# A helical minibinder against a Burkholderiales MliC family protein

The target is a Burkholderiales protein of the MliC family, a group known for inhibiting lysozyme. Its site combines strand residues, including E35, Y52, Q55, F57, V88 and L94, with loop residues, notably R33, H53, R74 and the stretch from G89 to V92.

Target sequence: MRRPGRAGAAGACAHSGPAATAPERVVRYACDRGETLEVRYRSHPDVAVLSYHGQRFELPIQPSGSGFAYGDGRHNLRGKGDALTLEVGRMVPLQCTAQP

Starting binder, 86 residues: MVRRAIRRLARMARNPRLRARARRDLKRFRSRQMRLFEEAFARIDELIERAGGGGRRAYYEALLERVTREEMRVERGLERVRKLLA

The predicted pose of the binder on its target:
């Protein structure tokens, strides 16, 4: 199982706040077409929680040859370094970059 | 009435006094349209899968093409408005 080790250098902080049973890293993305995304990367279990147009989706980690991948079959996040691609079914894919 | 909404947004975008409101309205309208298309595509995909084959599948595949073209047209229209506000 791959952990999202380089999901951007965005200001996610692993040391803040009360103890949590599922530590998470929050990354904000600037995307094409004026879109913005927020993804919360969690472990135990390894999931990404995507906030997209007012809805939240819990996406299990998926096998990936390079970088990281999360998806539930209809919503797929694929990324490497600061780059992220969001695929939602047959919608035009969204190309994104992590913000500080 | 998607075309009318996009034309209204474009008119607002061309008015300097309304640009901030145009940006807010564009974002909200875009979000609503993307959610509607996501739901439509998901539903059509289910109908295609359950149809299996034959004329019923062909009907839903034609519908899928129509919705795809509409989504692209809406995206182009919204991008034109965004450029006016850039």
């Amino acid at each position: 199982m791959r952990r999202p080790g380089r999901a951007g250098a965005a200001g996610a902080c692993a040391h803040s706040g009360p103890a949590a049973t599922a530590p998470e890293r929050v990354v904000r993305y600037a995307c094409d077409r004026g879109e913005t995304l927020e993804v919360r990367y969690r472990s135990h279990p390894d999931v990404a929680v995507l906030s997209y147009h007012g809805q939240r989706f819990e996406l299990p980690i998926q096998p990936s040859g390079s970088g990281f991948a999360y998806g539930d079959g209809r919503h797929n996040l694929r990324g490497k370094g600061d780059a992220l691609t969001l695929e939602v079914g047959r919608m035009v894919p969204l190309q994104c970059t992590a913000q500080p | 009435m998607v075309r009318r909404a996009i034309r209204r947004l474009a008119r607002m975008a061309r008015n300097p006094r309304l640009r901030a409101r145009a940006r807010r309205d564009l974002k909200r309208f875009r979000s609503r349209q993307m959610r509607l298309f996501e739901e439509a595509f998901a539903r059509i995909d289910e109908l295609i899968e359950r149809a299996g084959g034959g004329g019923r599948r062909a009907y839903y595949e034609a519908l899928l093409e129509r919705v795809t073209r509409e989504e692209m047209r809406v995206e182009r229209g919204l991008e034109r408005v965004r450029k006016l506000l850039a």

The binder meets this site with its second and third helices, and each round applies substitutions to the running best. All structures and outcomes are computed rather than measured, with the effect of each change inferred from the predicted interface.

## The second helix and its neighbours

Round 1 introduces K27E, E38M and T68S, and computed binding goes up sharply. Binder E38 hydrogen-bonds to target H75 and touches V88, whereas M38 gives up that bond and lies against Y52, H53, Q55, V88 and M91. Binder E71 also gains contact with target M91 and V92, including a hydrogen bond to the V92 backbone. Neither E27 nor S68 holds a steady contact. A flexible nonpolar chain in a largely hydrophobic patch is the likeliest explanation, though its effect is not isolated. All three substitutions carry forward.

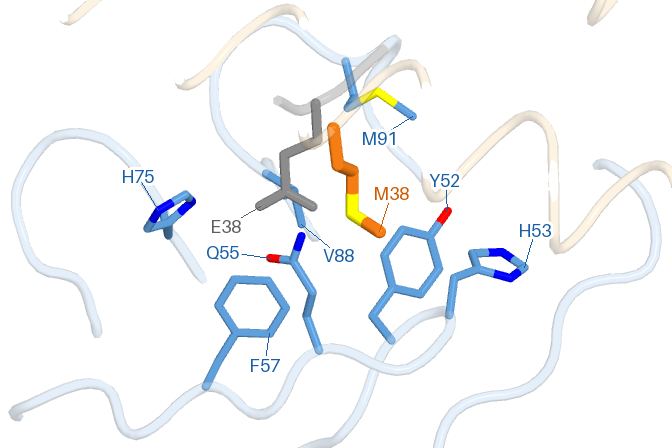
E38M among target Y52, H53, Q55, V88 and M91, with the old side chain gray, the new one orange and target residues blue. These views use one predicted model apiece and draw its polar contacts as dashes; the text goes by what most predictions agree on, which may be fewer bonds.

In round 2, M34R, M38A and E71I are predicted to weaken binding greatly, and the variant has no reliable placement on the target. Binder M34, M38 and E71 all touch target M91 in the running best. Arginine brings charge to that nonpolar contact, alanine removes most of a side chain, and isoleucine cannot supply a side-chain hydrogen bond to V92. Any of these could contribute.

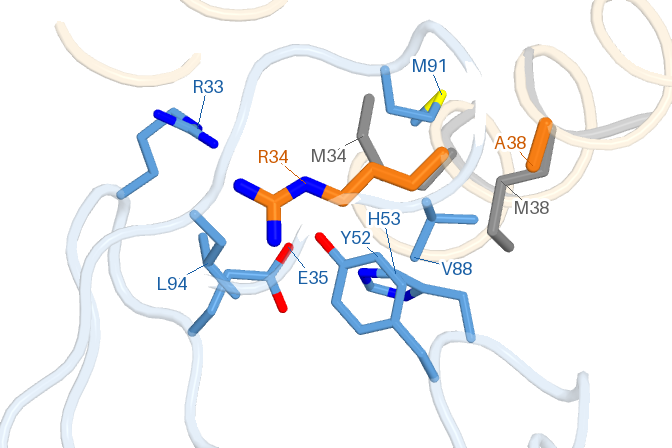
M38A and M34R near target Y52, H53, V88 and M91, with the variant laid onto the earlier pose.

Round 3 combines R30L, S31G and R82H, and comes out far behind in the prediction, with its position unresolved. The replaced binder residues provide a salt bridge from R30 to target E35, a hydrogen bond from S31 to H53, and packing of R82 against R33 and G34. Leucine and glycine cannot make those polar interactions, and glycine may also loosen the helix.

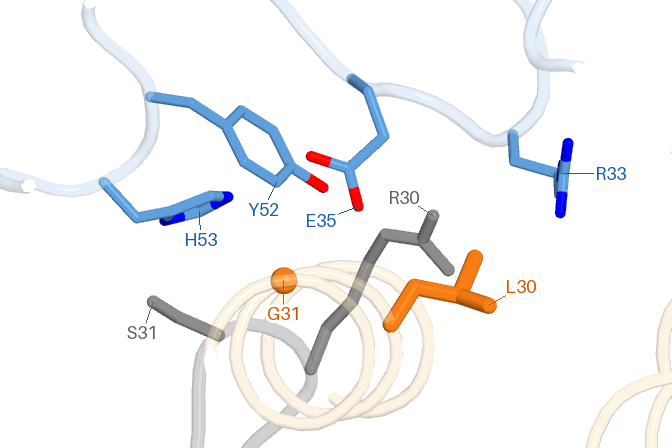
R30L and S31G beside target R33, E35, Y52 and H53.

With M34N, E39K and E79F in round 4, computed binding falls steeply and no dependable complex emerges. Binder E39 only grazes target Q55, while E79 rests against R33. Short, polar asparagine seems a poor replacement for M34 against target M91, but removing two acidic residues near an arginine-rich site may matter too.

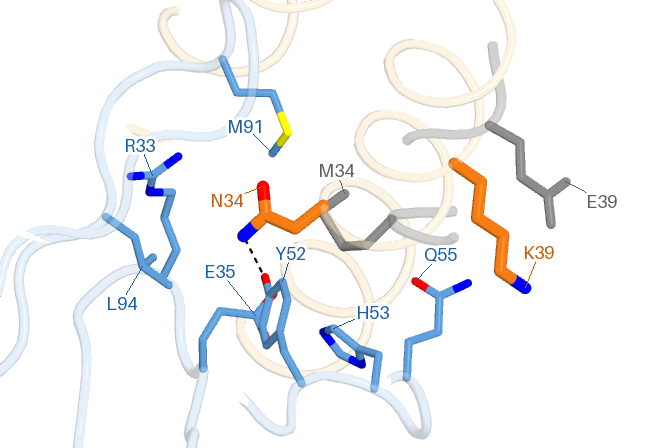
M34N and E39K near target H53, Q55 and M91.

## The surfaces around target R33 and Y52

Round 5 makes the single substitution E75L, which is predicted to boost binding. Binder E75 forms a salt bridge with target R33; leucine loses it, but still lies against R33 and now reaches V92. Binder R30 also gains a hydrogen bond to the R33 backbone. Nonpolar packing against valine and the arginine's hydrocarbon stem appears to be worth more here than the charge pair. L75 joins the running best.

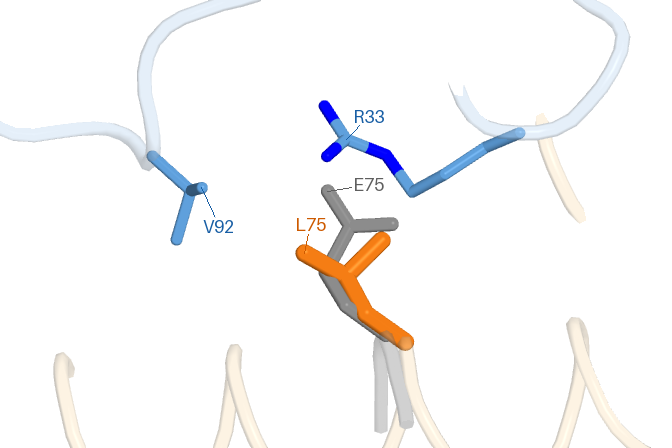
E75L beside target R33 and V92.

In round 6, S31A, R35I and I44L come out ahead in the prediction. Binder A31 gives up serine's hydrogen bond to target H53 but touches both H53 and Y52. I35 lies against Y52 and Q55, where the arginine rested on H53, and L44 makes no steady contact. Binder M34 also shifts from H53 to Y52 and L94, and E27 meets H53. A nonpolar surface gathering around the tyrosine ring plausibly explains the gain, although the credit cannot be divided. All three are kept.

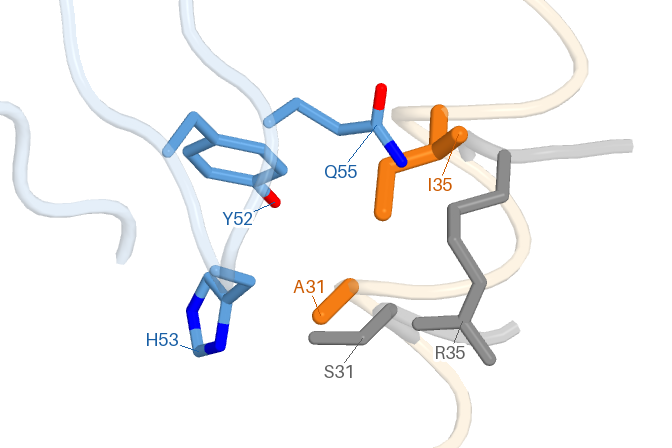
R35I and S31A beside target Y52, H53 and Q55.

Round 7 brings M34F, E71D and L75F, which are predicted to diminish binding substantially. Binder F34 keeps methionine's partners and adds target E35 and L86, but M38 loses Y52 and M91. D71 forms a salt bridge with target R33 in place of the contacts with M91 and V92, and F75 also loses V92. New salt bridges join binder E39 to target R74 and binder E61 to R90. The rings and the shorter acid may disturb the central fit in a way that these added contacts cannot repay.

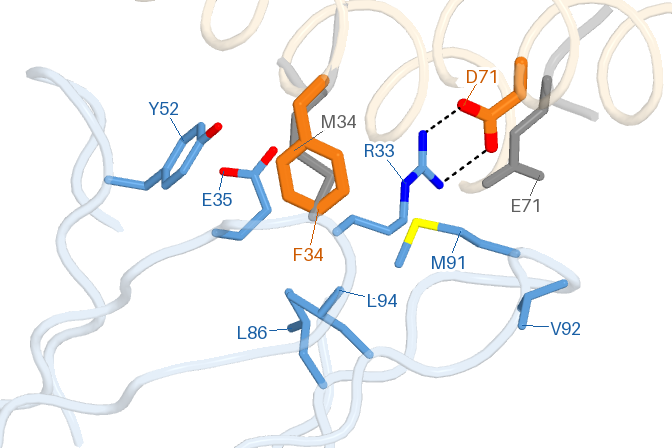
M34F and E71D with target R33, E35, Y52, L86, M91, V92 and L94.

## The third helix and the rim

After A31G, L64K and R82K in round 8, computed binding drops heavily and the binder's placement is uncertain. Glycine removes the methyl group that binder A31 sets against target Y52 and H53. Lysine at 64 puts positive charge where leucine touches target R90, which could be repulsive. R82K preserves the charge beside target R33, but its own effect cannot be separated.

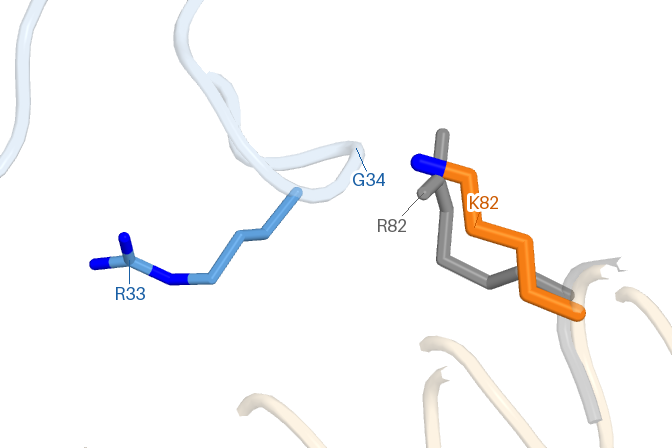
R82K near target R33 and G34, with the variant laid onto the earlier pose.

Round 9 tests E65M alone, and it comes out far behind in the prediction, without a trustworthy bound arrangement. Binder E65 has no steady target contact, so the contacts do not explain this result. The glutamate might support the binder's fold or its overall charge balance. A loss this large from such a position also argues for caution in assigning blame in other rounds.

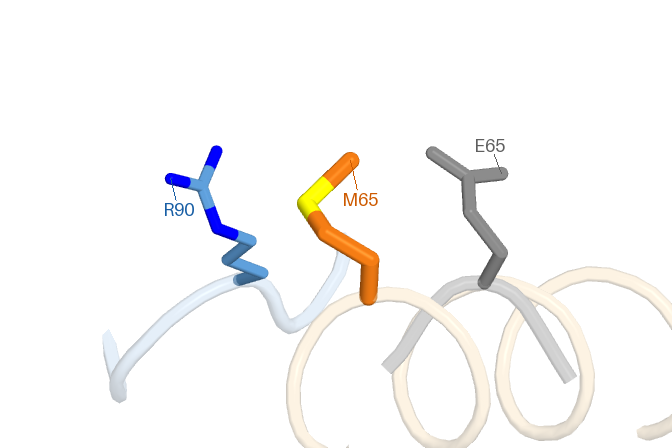
E65M shown with target R90.

R30E, L75M and R82Q, in round 10, are predicted to weaken binding severely, leaving no well-defined complex. In the running best, binder R30 pairs with target E35 and hydrogen-bonds to the backbone of G34. Glutamate would replace that attraction with repulsion. The other substitutions alter both binder residues that rest against target R33, so the charge reversal is only one candidate.

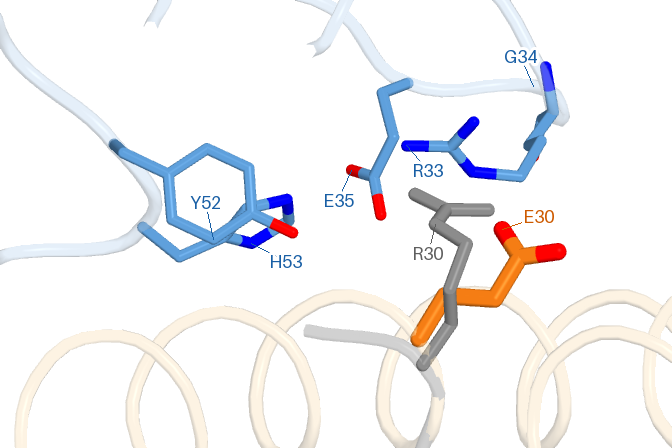
R30E near target R33, G34 and E35, with the variant laid onto the earlier pose.

## The hydrophobic centre and its flanks

Round 11 applies M38W, E71L and L75E; computed binding goes far down, and the prediction cannot settle on a pose. Binder M38 now sits among target Y52, F57, V88 and M91, where rigid tryptophan may be too large. Leucine at 71 removes the hydrogen-bonding group facing V92, and L75E reverses the gainful substitution of round 5.

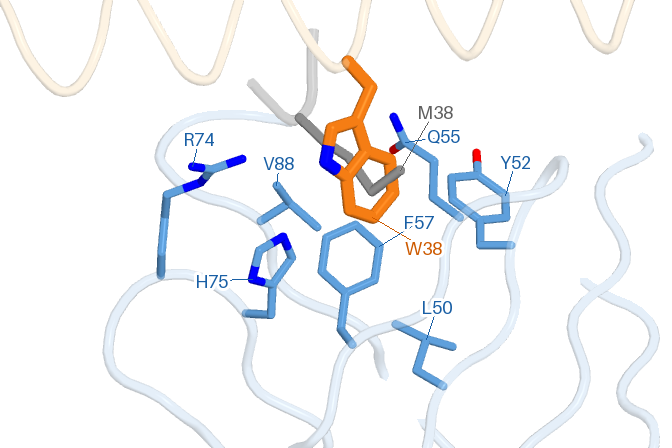
M38W among target Y52, Q55, F57, H75 and V88.

In round 12, M34K, I35S and D45L are predicted to diminish binding markedly, and the docking becomes unreliable. Lysine puts charge where binder M34 meets target Y52, M91 and L94, while serine offers Y52 and Q55 much less surface than isoleucine. D45L also removes an acid that touches target G89, next to R90. Disrupted packing around Y52 is a reasonable, untested explanation.

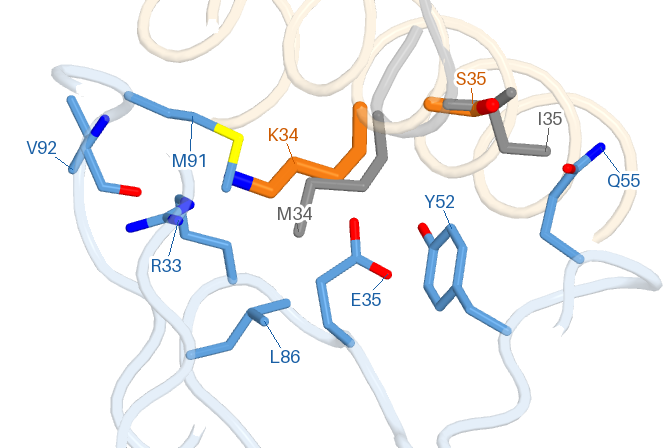
M34K and I35S near target Y52, Q55 and M91, with the variant laid onto the earlier pose.

Round 13 makes only E27R, and computed binding stays about level. Binder E27 touches target H53, whereas arginine has no lasting partner. Since both the charge reversal and the lost contact are tolerated, this position seems to contribute little. The running best retains E27.

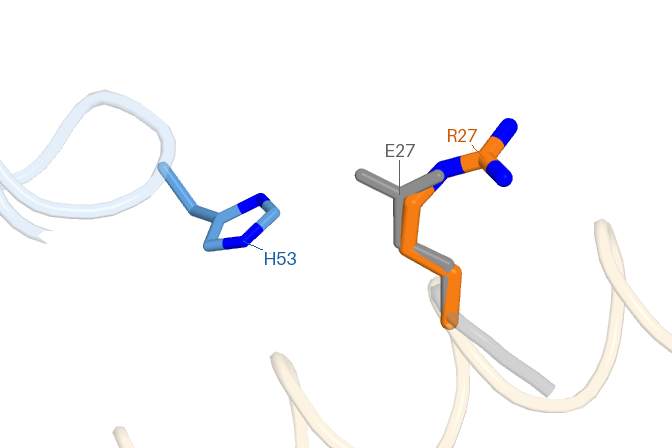
E27R near target H53.

The substitutions of round 14, R30S, M38V and F41R, come out far behind in the prediction and yield no credible placement. Serine cannot form the salt bridge to target E35, and valine is shorter than M38 and less comfortable in a helix. Binder F41 covers target V88, R90 and M91, so arginine there would trade an aromatic surface for a positive charge beside another.

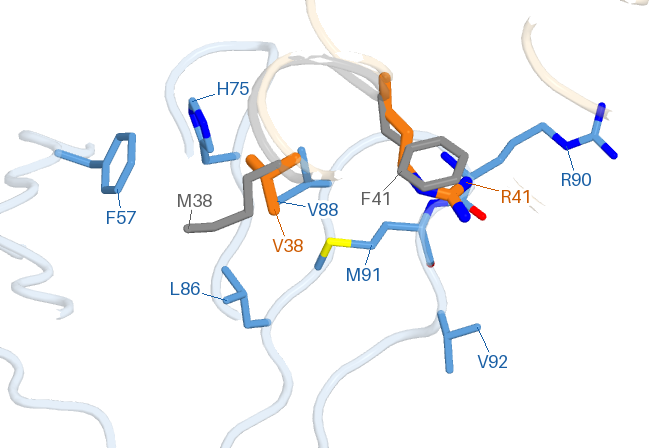
M38V and F41R near target F57, V88, R90 and M91, with the variant laid onto the earlier pose.

For M38Y, L75Y and R82L in round 15, computed binding again goes down a long way, with the binding geometry undetermined. Tyrosines replace binder M38 in the central patch and L75 against target R33 and V92, while leucine shortens the side chain at 82. Rigid rings may fit these surfaces less well than aliphatic chains, in keeping with rounds 7 and 11.

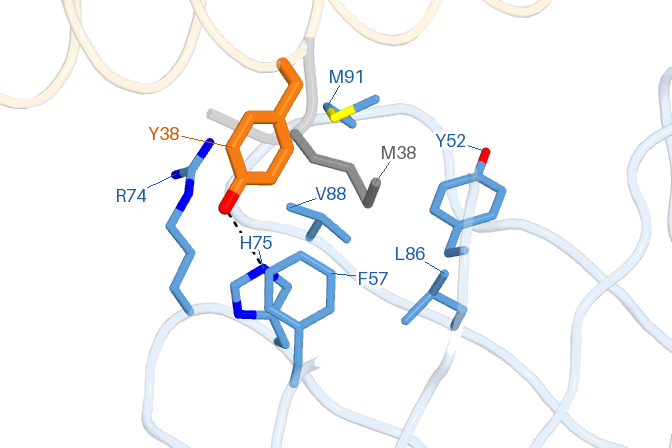
M38Y among target Y52, F57, V88 and M91.

Round 16 joins E27Q, M34L and R82H, and is predicted to weaken binding, though less drastically. Binder L34 keeps target Y52 and M91 and adds E35, but no longer reaches L94, and M38 loses Y52. H82 lets go of target R33, while Q27 only brushes H53. Given the indifference of position 27 in round 13, the loss more likely arises at 34 or 82.

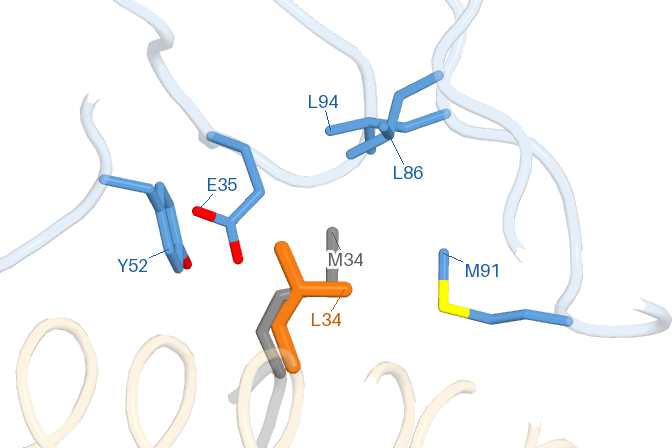
M34L among target E35, Y52, L86, M91 and L94.

In round 17, A31V, M34R and R82I are predicted to diminish binding greatly, and the complex is again poorly defined. Valine adds branched bulk where binder A31 meets target Y52 and H53, arginine brings charge into the nonpolar surroundings of M34, and isoleucine may fall short of target R33. Their separate effects remain unknown.

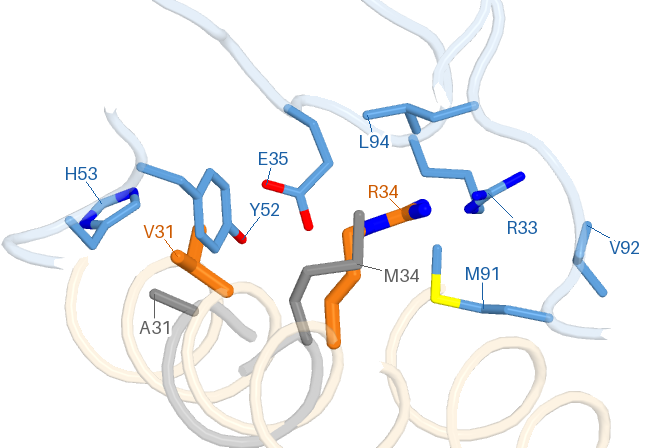
M34R and A31V near target Y52, H53, M91 and L94, with the variant laid onto the earlier pose.

## What the target wants from a binder

The best design overall is that of round 6, carrying K27E, S31A, R35I, E38M, I44L, T68S and E75L. Its interface is confidently modelled, and it comes out far ahead of the start in the prediction.

Final binder: MVRRAIRRLARMARNPRLRARARRDLERFRARQMILFMEAFARLDELIERAGGGGRRAYYEALLERVSREEMRVLRGLERVRKLLA

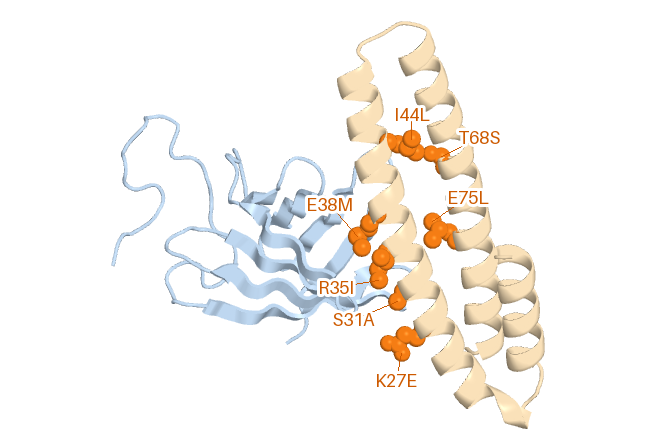
The final complex, with the target pale blue, the binder pale orange and side chains that differ from the start as orange spheres.

The predictions favor a nonpolar face on the binder's second helix. Flexible methionines at 34 and 38 cover target Y52 and M91, reaching L94 on one side and F57 and V88 on the other. A small alanine at 31 and isoleucine at 35 flank Y52, while F41 covers V88, R90 and M91.

Around this centre, they favor binder R30 paired with target E35, E71 hydrogen-bonded to the V92 backbone, and leucine at 75 against R33 and V92. Binder L64 on target R90 and R82 on R33 are worth retaining, as is E65 despite its lack of steady contact, whereas position 27 tolerates either charge. Only the preferences at 27, 65 and 75 rest on single substitutions; the others are inferred from combinations.

The predictions disfavor variants with charged or polar residues at 34, shorter side chains at 38, aromatic rings at 34, 38 or 75, glycine at 31, or no arginine at 30. Extra salt bridges appear to be a poor exchange for close packing around target Y52, M91 and V92.